Designing a minibinder for a Saezia sanguinis phosphoribosyltransferase domain-containing protein

The binder covers a mostly helical surface, mixing hydrophobic, polar and charged side chains, on a phosphoribosyltransferase domain-containing protein from Saezia sanguinis. All structures and binding effects here are computed, and none is measured in a laboratory.

Target sequence: MPATAQQICGQCLTHPFAFDATIAAVPYTDPWRQLVQRFKFHQGTEYARVIAQLMQMAITQHLNDNRPDLIVPIAAAPSRMRERGYNQAWEIARPLAKLLQLPCASNVLIRTHEHDSQTHRKRKERFKALRHAFTASPRWHDRLAEKHIALVDDVMTTGATLDAAARALKAAGAGKVSAWVFARTPEQRNQR

Starting binder, 64 residues: MDKEYSKKIDKIFEEILKSLEKALALNNESGPFLIAIAKHVKKHNPPKKKVAKKLLKRIKKKLK

The two are predicted to dock like this:
């Protein structure tokens, strides 16, 4: 599994992730954390572009050997869409795809369930609760086969959401899935 | 370090600067982000030190 410049996802000591590689542009610490917060809660087109440009810089270092066929944002939960009216991951993925000259699509993943009562549970329970949270749209069935897909999200914590999305894409026949995130929390593993 | 790679990174820097200058016109609180970005690039792309120095100078001018 190729290592990223920022993090080696295969360093997780629980179950292997379904995604094959991870690129994170910055650590999830200030002032990057504050930038993410402003992007989420402001009219943040300029912030979304800055986030995409920082991701472009990190990704460009690895792109020659690892160019995806399609950029796909993590699908937002329905409650989040009702509350905010937009998908943060798509607002990053769209300009990022333009900057990298790669195709992107916002309708590849479908969020099949919303399990907000599960979000307060322990790490293991979050992975289990999200395991079936996504499916690939039937419209994309033939277009995903053996493709390299780059999943985009703003922040990676445990990787549970990205893992669930990657599992859905692989179930639909994707060959390789990379995780491209703006910010990643440092992971301190407690022994379990 | 490849000259072509350095040109790509220089161009990305200039575009980031344009985006950040627009953000500063909209929000004076963008200065710390500009400084953090310049430091991040300087730290992780050593052939880019001259560009990072220029960027930092421009940002300091804009903040005052």
């Amino acid at each position: 599994m190729p290592a990223t410049a920022q993090q080696i996802c295969g360093q997780c000591l629980t179950h292997p992730f379904a995604f094959d590689a991870t690129i994170a542009a910055v650590p999830y610490t200030d002032p990057w954390r504050q930038l993410v917060q402003r992007f989420k809660f402001h009219q943040g087109t300029e912030y979304a572009r800055v986030i995409a440009q920082l991701m472009q810089m990190a990704i460009t270092q690895h792109l020659n050997d690892n160019r995806p066929d399609l950029i796909v944002p993590i699908a937002a939960a329905p409650s989040r869409m009702r509350e905010r009216g937009y998908n943060q991951a798509w607002e990053i993925a769209r300009p990022l795809a333009k900057l990298l000259q790669l195709p992107c699509a916002s309708n590849v993943l479908i969020r099949t369930h919303e399990h907000d009562s599960q979000t307060h549970r322990k790490r293991k329970e979050r992975f289990k609760a999200l395991r079936h949270a996504f499916t690939a749209s039937p419209r994309w069935h033939d277009r995903l086969a053996e493709k390299h897909i780059a999943l985009v999200d703003d922040v990676m914590t445990t990787g549970a959401t990205l893992d669930a999305a990657a599992r859905a894409l692989k179930a639909a026949g994707a060959g390789k899935v990379s995780a491209w995130v703006f910010a990643r929390t440092p992971e301190q593993r407690n022994q379990r | 370090m490849d000259k072509e790679y350095s040109k790509k990174i220089d161009k990305i820097f200039e575009e980031i600067l344009k985006s950040l200058e627009k953000a500063l016109a909209l929000n004076n609180e963008s200065g710390p982000f500009l400084i953090a970005i310049a430091k991040h690039v300087k730290k992780h792309n050593p052939p880019k030190k001259k560009v990072a120095k220029k960027l930092l100078k421009r940002i300091k001018k804009k903040l005052k």

The binder's first helix lies along target V50, Q53, L54 and M57, its second covers P31, W32 and L35, and the loop between them reaches R38 and Y47. Each trial mutates the running best, initially this starting binder, and only trials that improve on it are carried forward.

What happens with L20Q and N45I? Computed binding drops sharply. Binder L20 rests against target V50, and N45, just past the second helix, hydrogen-bonds to target Q61. The mutations plausibly spoil both interactions, but the variant has no reliable pose in which to check.

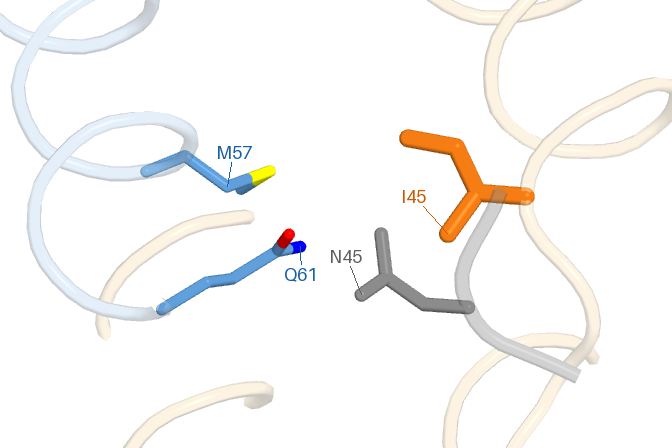
N45I near target M57 and Q61, overlaid on the earlier pose, with the old side chain gray, the new one orange and target residues blue. Each close-up shows one of several predicted models, with close polar atoms joined by dashes; the text goes by what most predictions agree on, which may be fewer bonds.

How does the connecting loop take N27Y and S30D? The pair is expected to help and is carried forward. Y27 trades a hydrogen bond to target Y47 for packing against H42 and Y47. Where serine has no steady partner, D30 forms a salt bridge with target R38 and hydrogen bonds to H42 and Y47. A carboxylate seems to suit these donors, although binder E29 loses its own bridge to R38.

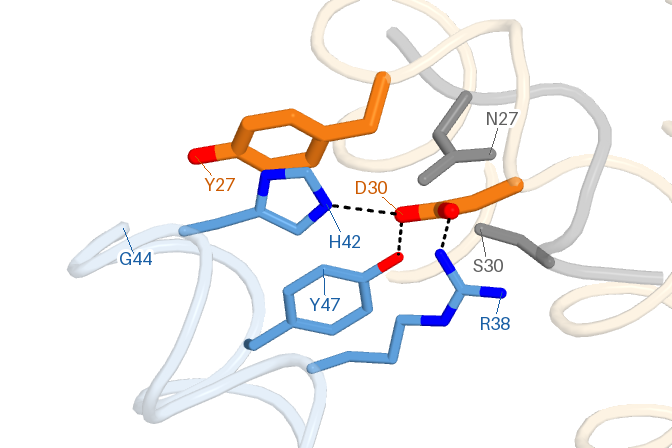
N27Y and S30D beside target R38, H42 and Y47.

What do E15K and Y27F do? Computed binding goes down. F27 keeps the ring contacts with target H42 and Y47, while position 15, in the first helix, loses a backbone hydrogen bond to target Q53 and now only grazes it. That loss may contribute, but neither mutation is tested alone.

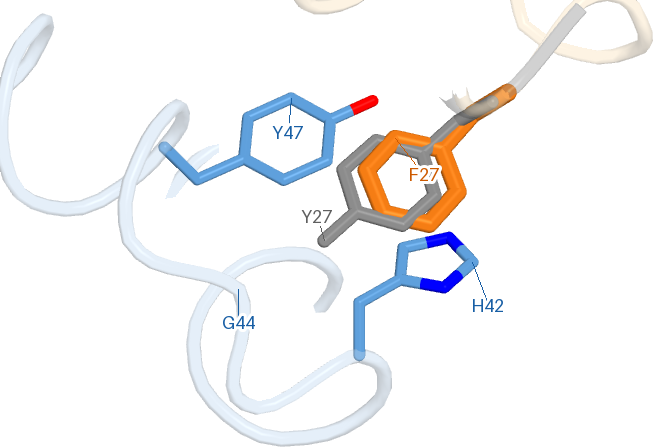
Y27F beside target H42, G44 and Y47.

What if L20Q is paired with H40S? This is expected to hurt badly, and no dependable pose emerges. The leucine against target V50 is gone, as is the second-helix histidine against target P31 and W32. Both trials containing L20Q fare poorly, which suggests that position 20 needs a hydrophobic side chain.

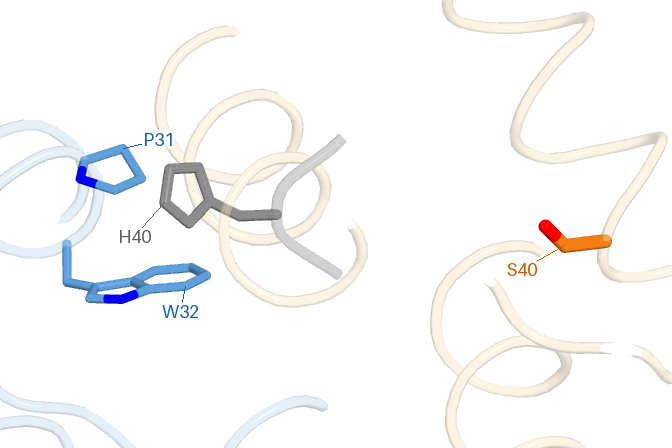
H40S near target P31 and W32, overlaid on the earlier pose.

How do K22R, L26K and H40A fare? Computed binding goes up, and all three join the running best. At the end of the first helix, K26 replaces leucine's contact with target E46 by a salt bridge, a plausible gain, though R22 sits near the like charge of target R49. A40 still touches target P31 and W32. Its small size may let the helix settle, since binder V41 now reaches target W32 and L54, and binder H44 hydrogen-bonds to the backbone of target A25.

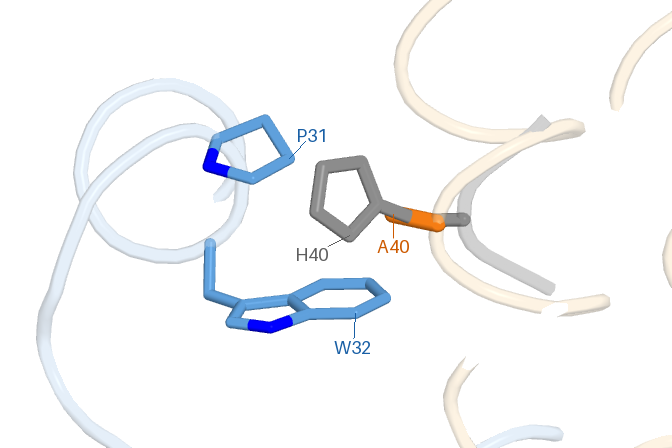
H40A beside target P31 and W32.

What comes of Y27L and F33E? Computed binding falls steeply, and the variant cannot be placed with confidence. In the running best, Y27 leans on target H42 and Y47, and F33, in the second helix, covers target Q34, L35 and R38. Glutamate could in principle pair with R38, but removing both rings and putting a charge beside L35 probably costs more.

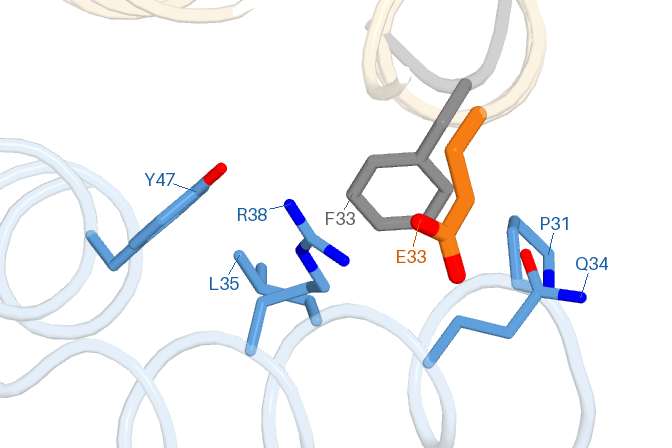
F33E among target Q34, L35, R38 and Y47.

And I16T with F33Y? Computed binding is about the same, so neither is kept. In the first helix, the smaller T16 preserves the contacts with target Q53 and L54. Y33 holds target Q34 and R38 but leaves L35. Retaining a branched side chain and an aromatic ring may explain the tolerance.

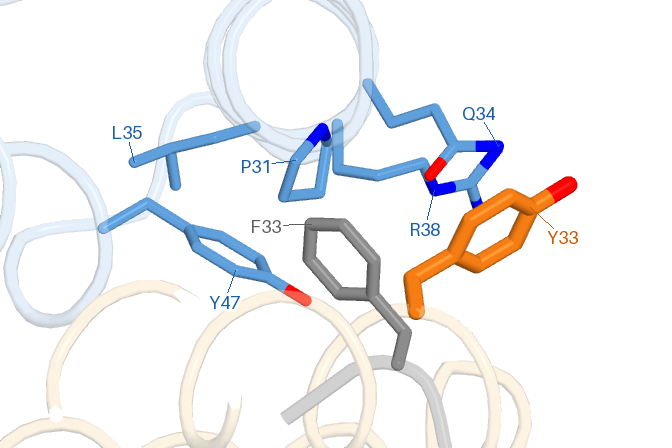
F33Y among target Q34, L35, R38 and Y47.

What is the effect of Y5D, D30Y and N45V? They are expected to hurt greatly. Near the binder's N-terminus, D5 loses tyrosine's hydrogen bond and packing with target Q61. Y30 still touches target R38, but without the salt bridge or the hydrogen bond to Y47. V45 stays against target M57, so positions 5 and 30 are the likelier causes.

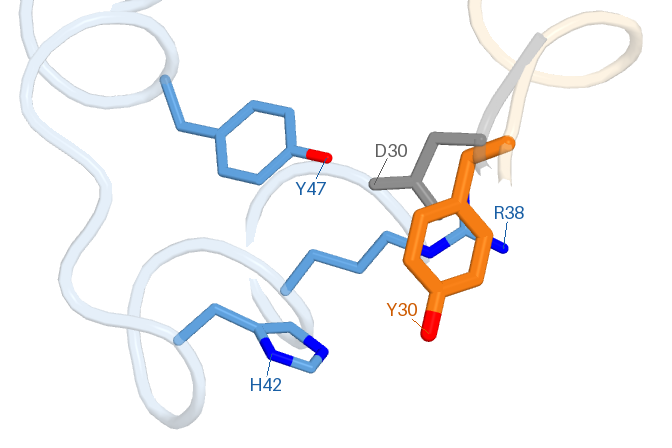
D30Y beside target R38, H42 and Y47.

Where do Y27N, V41L and H44Q lead? Computed binding hardly moves, and the running best stands. N27 lets go of target H42 and Y47, L41 keeps W32 but loses L54, and Q44 exchanges A25 and V26 for W32. New contacts from binder F13 to target M57 and binder A23 to target Y47 may compensate. That the ring at 27 can go hints that D30 matters more in the earlier loop gain.

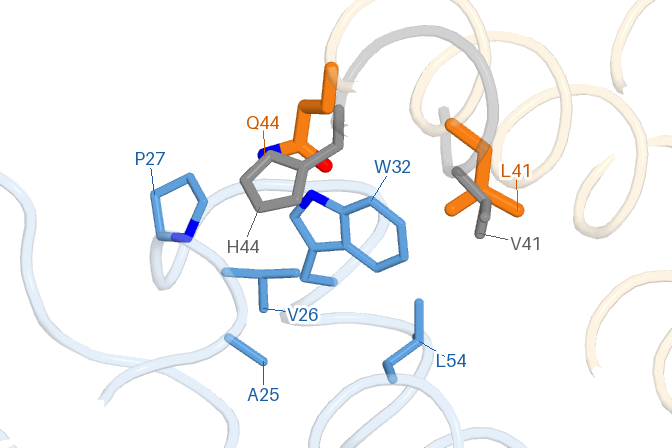
H44Q and V41L near target A25, V26, W32 and L54.

What about Y5M and I37L? Computed binding rises, and both mutations are kept. M5 gives up the hydrogen bond to target Q61 but lies along T60 and Q61, and binder I9 now reaches Q61 too. In the second helix, L37 meets target P31, W32 and L35 just as isoleucine does. A better fit is possible at either site, but the contacts do not settle which.

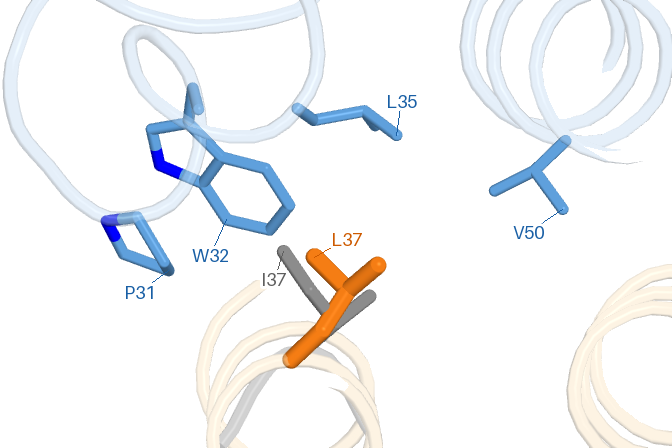
I37L among target P31, W32, L35 and V50.

How does the binder respond to D10A and S19T? No real change in binding is expected, and neither is adopted. Position 10 has no steady target contact either way. Further along the first helix, T19 keeps serine's hydrogen bond to target Q53 and adds contacts with E46, R49 and V50, to no evident benefit.

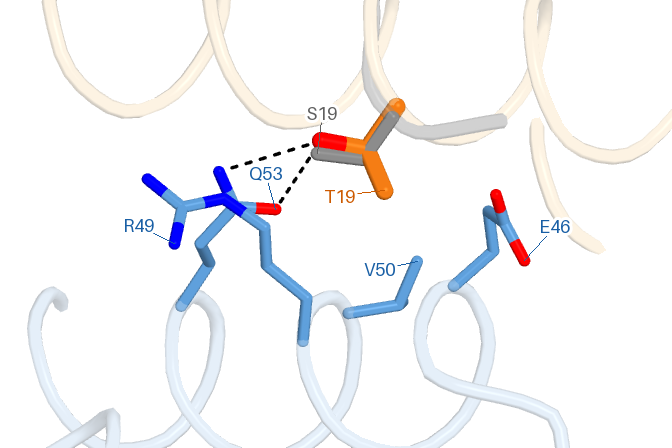
S19T among target E46, R49, V50 and Q53.

What follows from I16N, A23I and A40W? Computed binding goes far down. N16 abandons target Q53 and L54 for a hydrogen bond to Q56, while I23 moves from target Y47 to E46, R49 and V50. W40 leaves target P31 and spreads over A25, V26, W32 and M57. Its bulk may displace the second helix, as binder F33 and L34 lose target Y47 and binder L37 loses target L35, but the other mutations could share the blame.

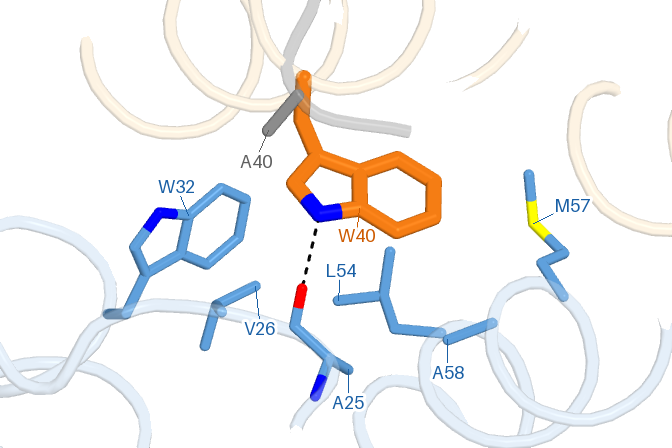
A40W near target A25, V26, W32 and M57, with the old binder overlaid on the new pose.

What if S19T comes with L34F? Computed binding stays about level, leaving the running best in place. T19 makes the same added contacts as before. In the second helix, F34 touches target Y47 as leucine does, while binder F33 loses that contact, so the larger ring appears to add little.

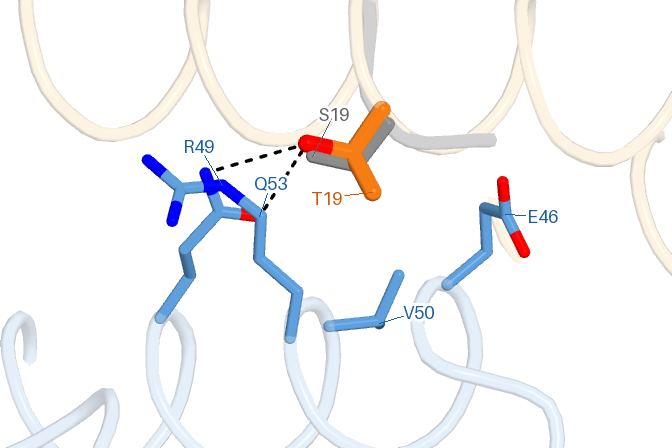
S19T beside target E46, R49, V50 and Q53.

How do V41M and H44A play out? They are expected to make little difference and are not kept. M41 preserves the contacts with target W32 and L54. A44 loses the hydrogen bond to target A25 and the contacts with V26 and W32, suggesting that the histidine is dispensable, at least alongside M41.

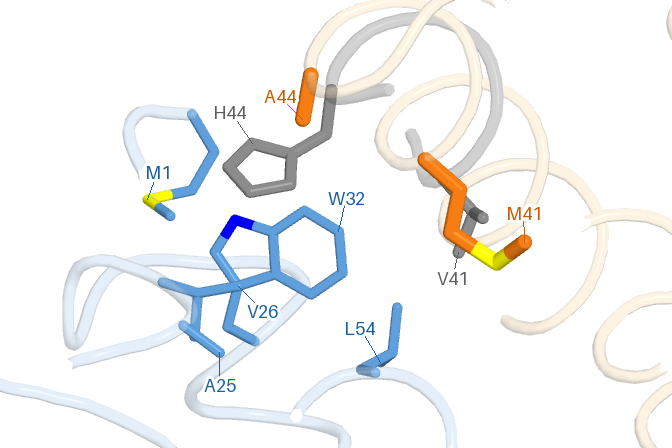
V41M and H44A near target A25, V26, W32 and L54.

What do S19N and A23H bring? The pair is expected to hurt. N19 still hydrogen-bonds to target Q53 and also touches R49. H23 keeps alanine's contact with target Y47, adds a hydrogen bond to it and reaches E46. However, binder Y27 loses target Y47, and binder D30 loses its hydrogen bond to target H42, so the new histidine may crowd the loop.

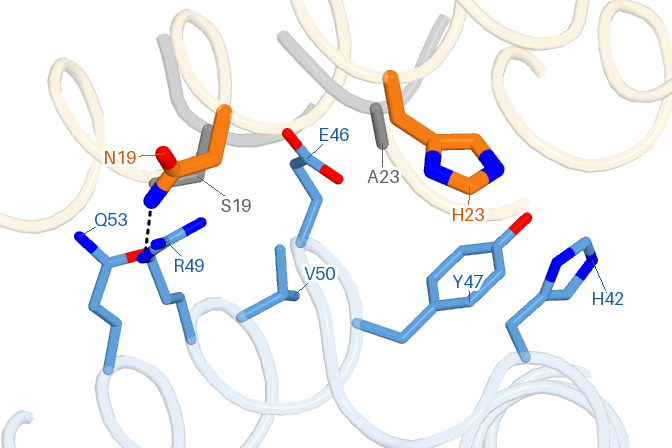
S19N and A23H near target H42, E46, Y47, R49 and Q53.

The best design overall carries Y5M, K22R, L26K, N27Y, S30D, I37L and H40A. Its computed binding is far above that of the start, and its interface is predicted with confidence.

Final sequence: MDKEMSKKIDKIFEEILKSLERALAKYNEDGPFLIALAKAVKKHNPPKKKVAKKLLKRIKKKLK

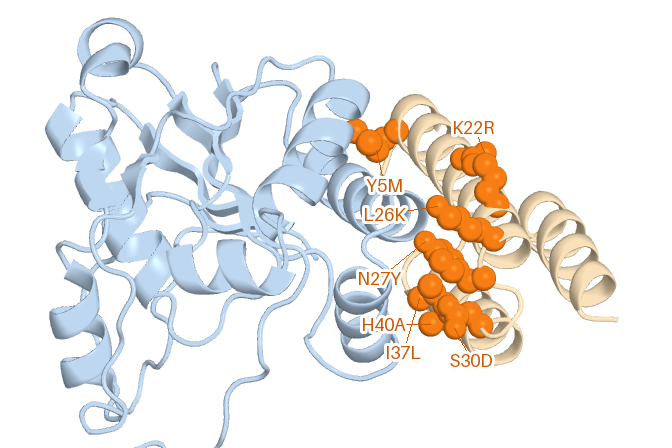
The final complex, with the target pale blue, the binder pale orange and side chains that differ from the start as orange spheres.

For this target, the predictions favor a hydrophobic binder face with matched charges beside it. On the first helix, M5, I9, I12, I16 and L20 follow the target from Q61 to V50. On the second, an aromatic residue at 33, aliphatic ones at 37 and 41 and a small one at 40 cover the patch around target W32 and L35. The preferred polar partners are a carboxylate at 30 for target R38, H42 and Y47, a positive charge at 26 for target E46, and a small hydroxyl side chain at 19 for target Q53. Binder positions 27 and 44 appear more adaptable.

Because the mutations come in groups, the warnings are inferences. The predictions disfavor polar amides at binder positions 16 and 20, acids at 5 and 33, bulk at 23 and 40, and giving up the aspartate at 30.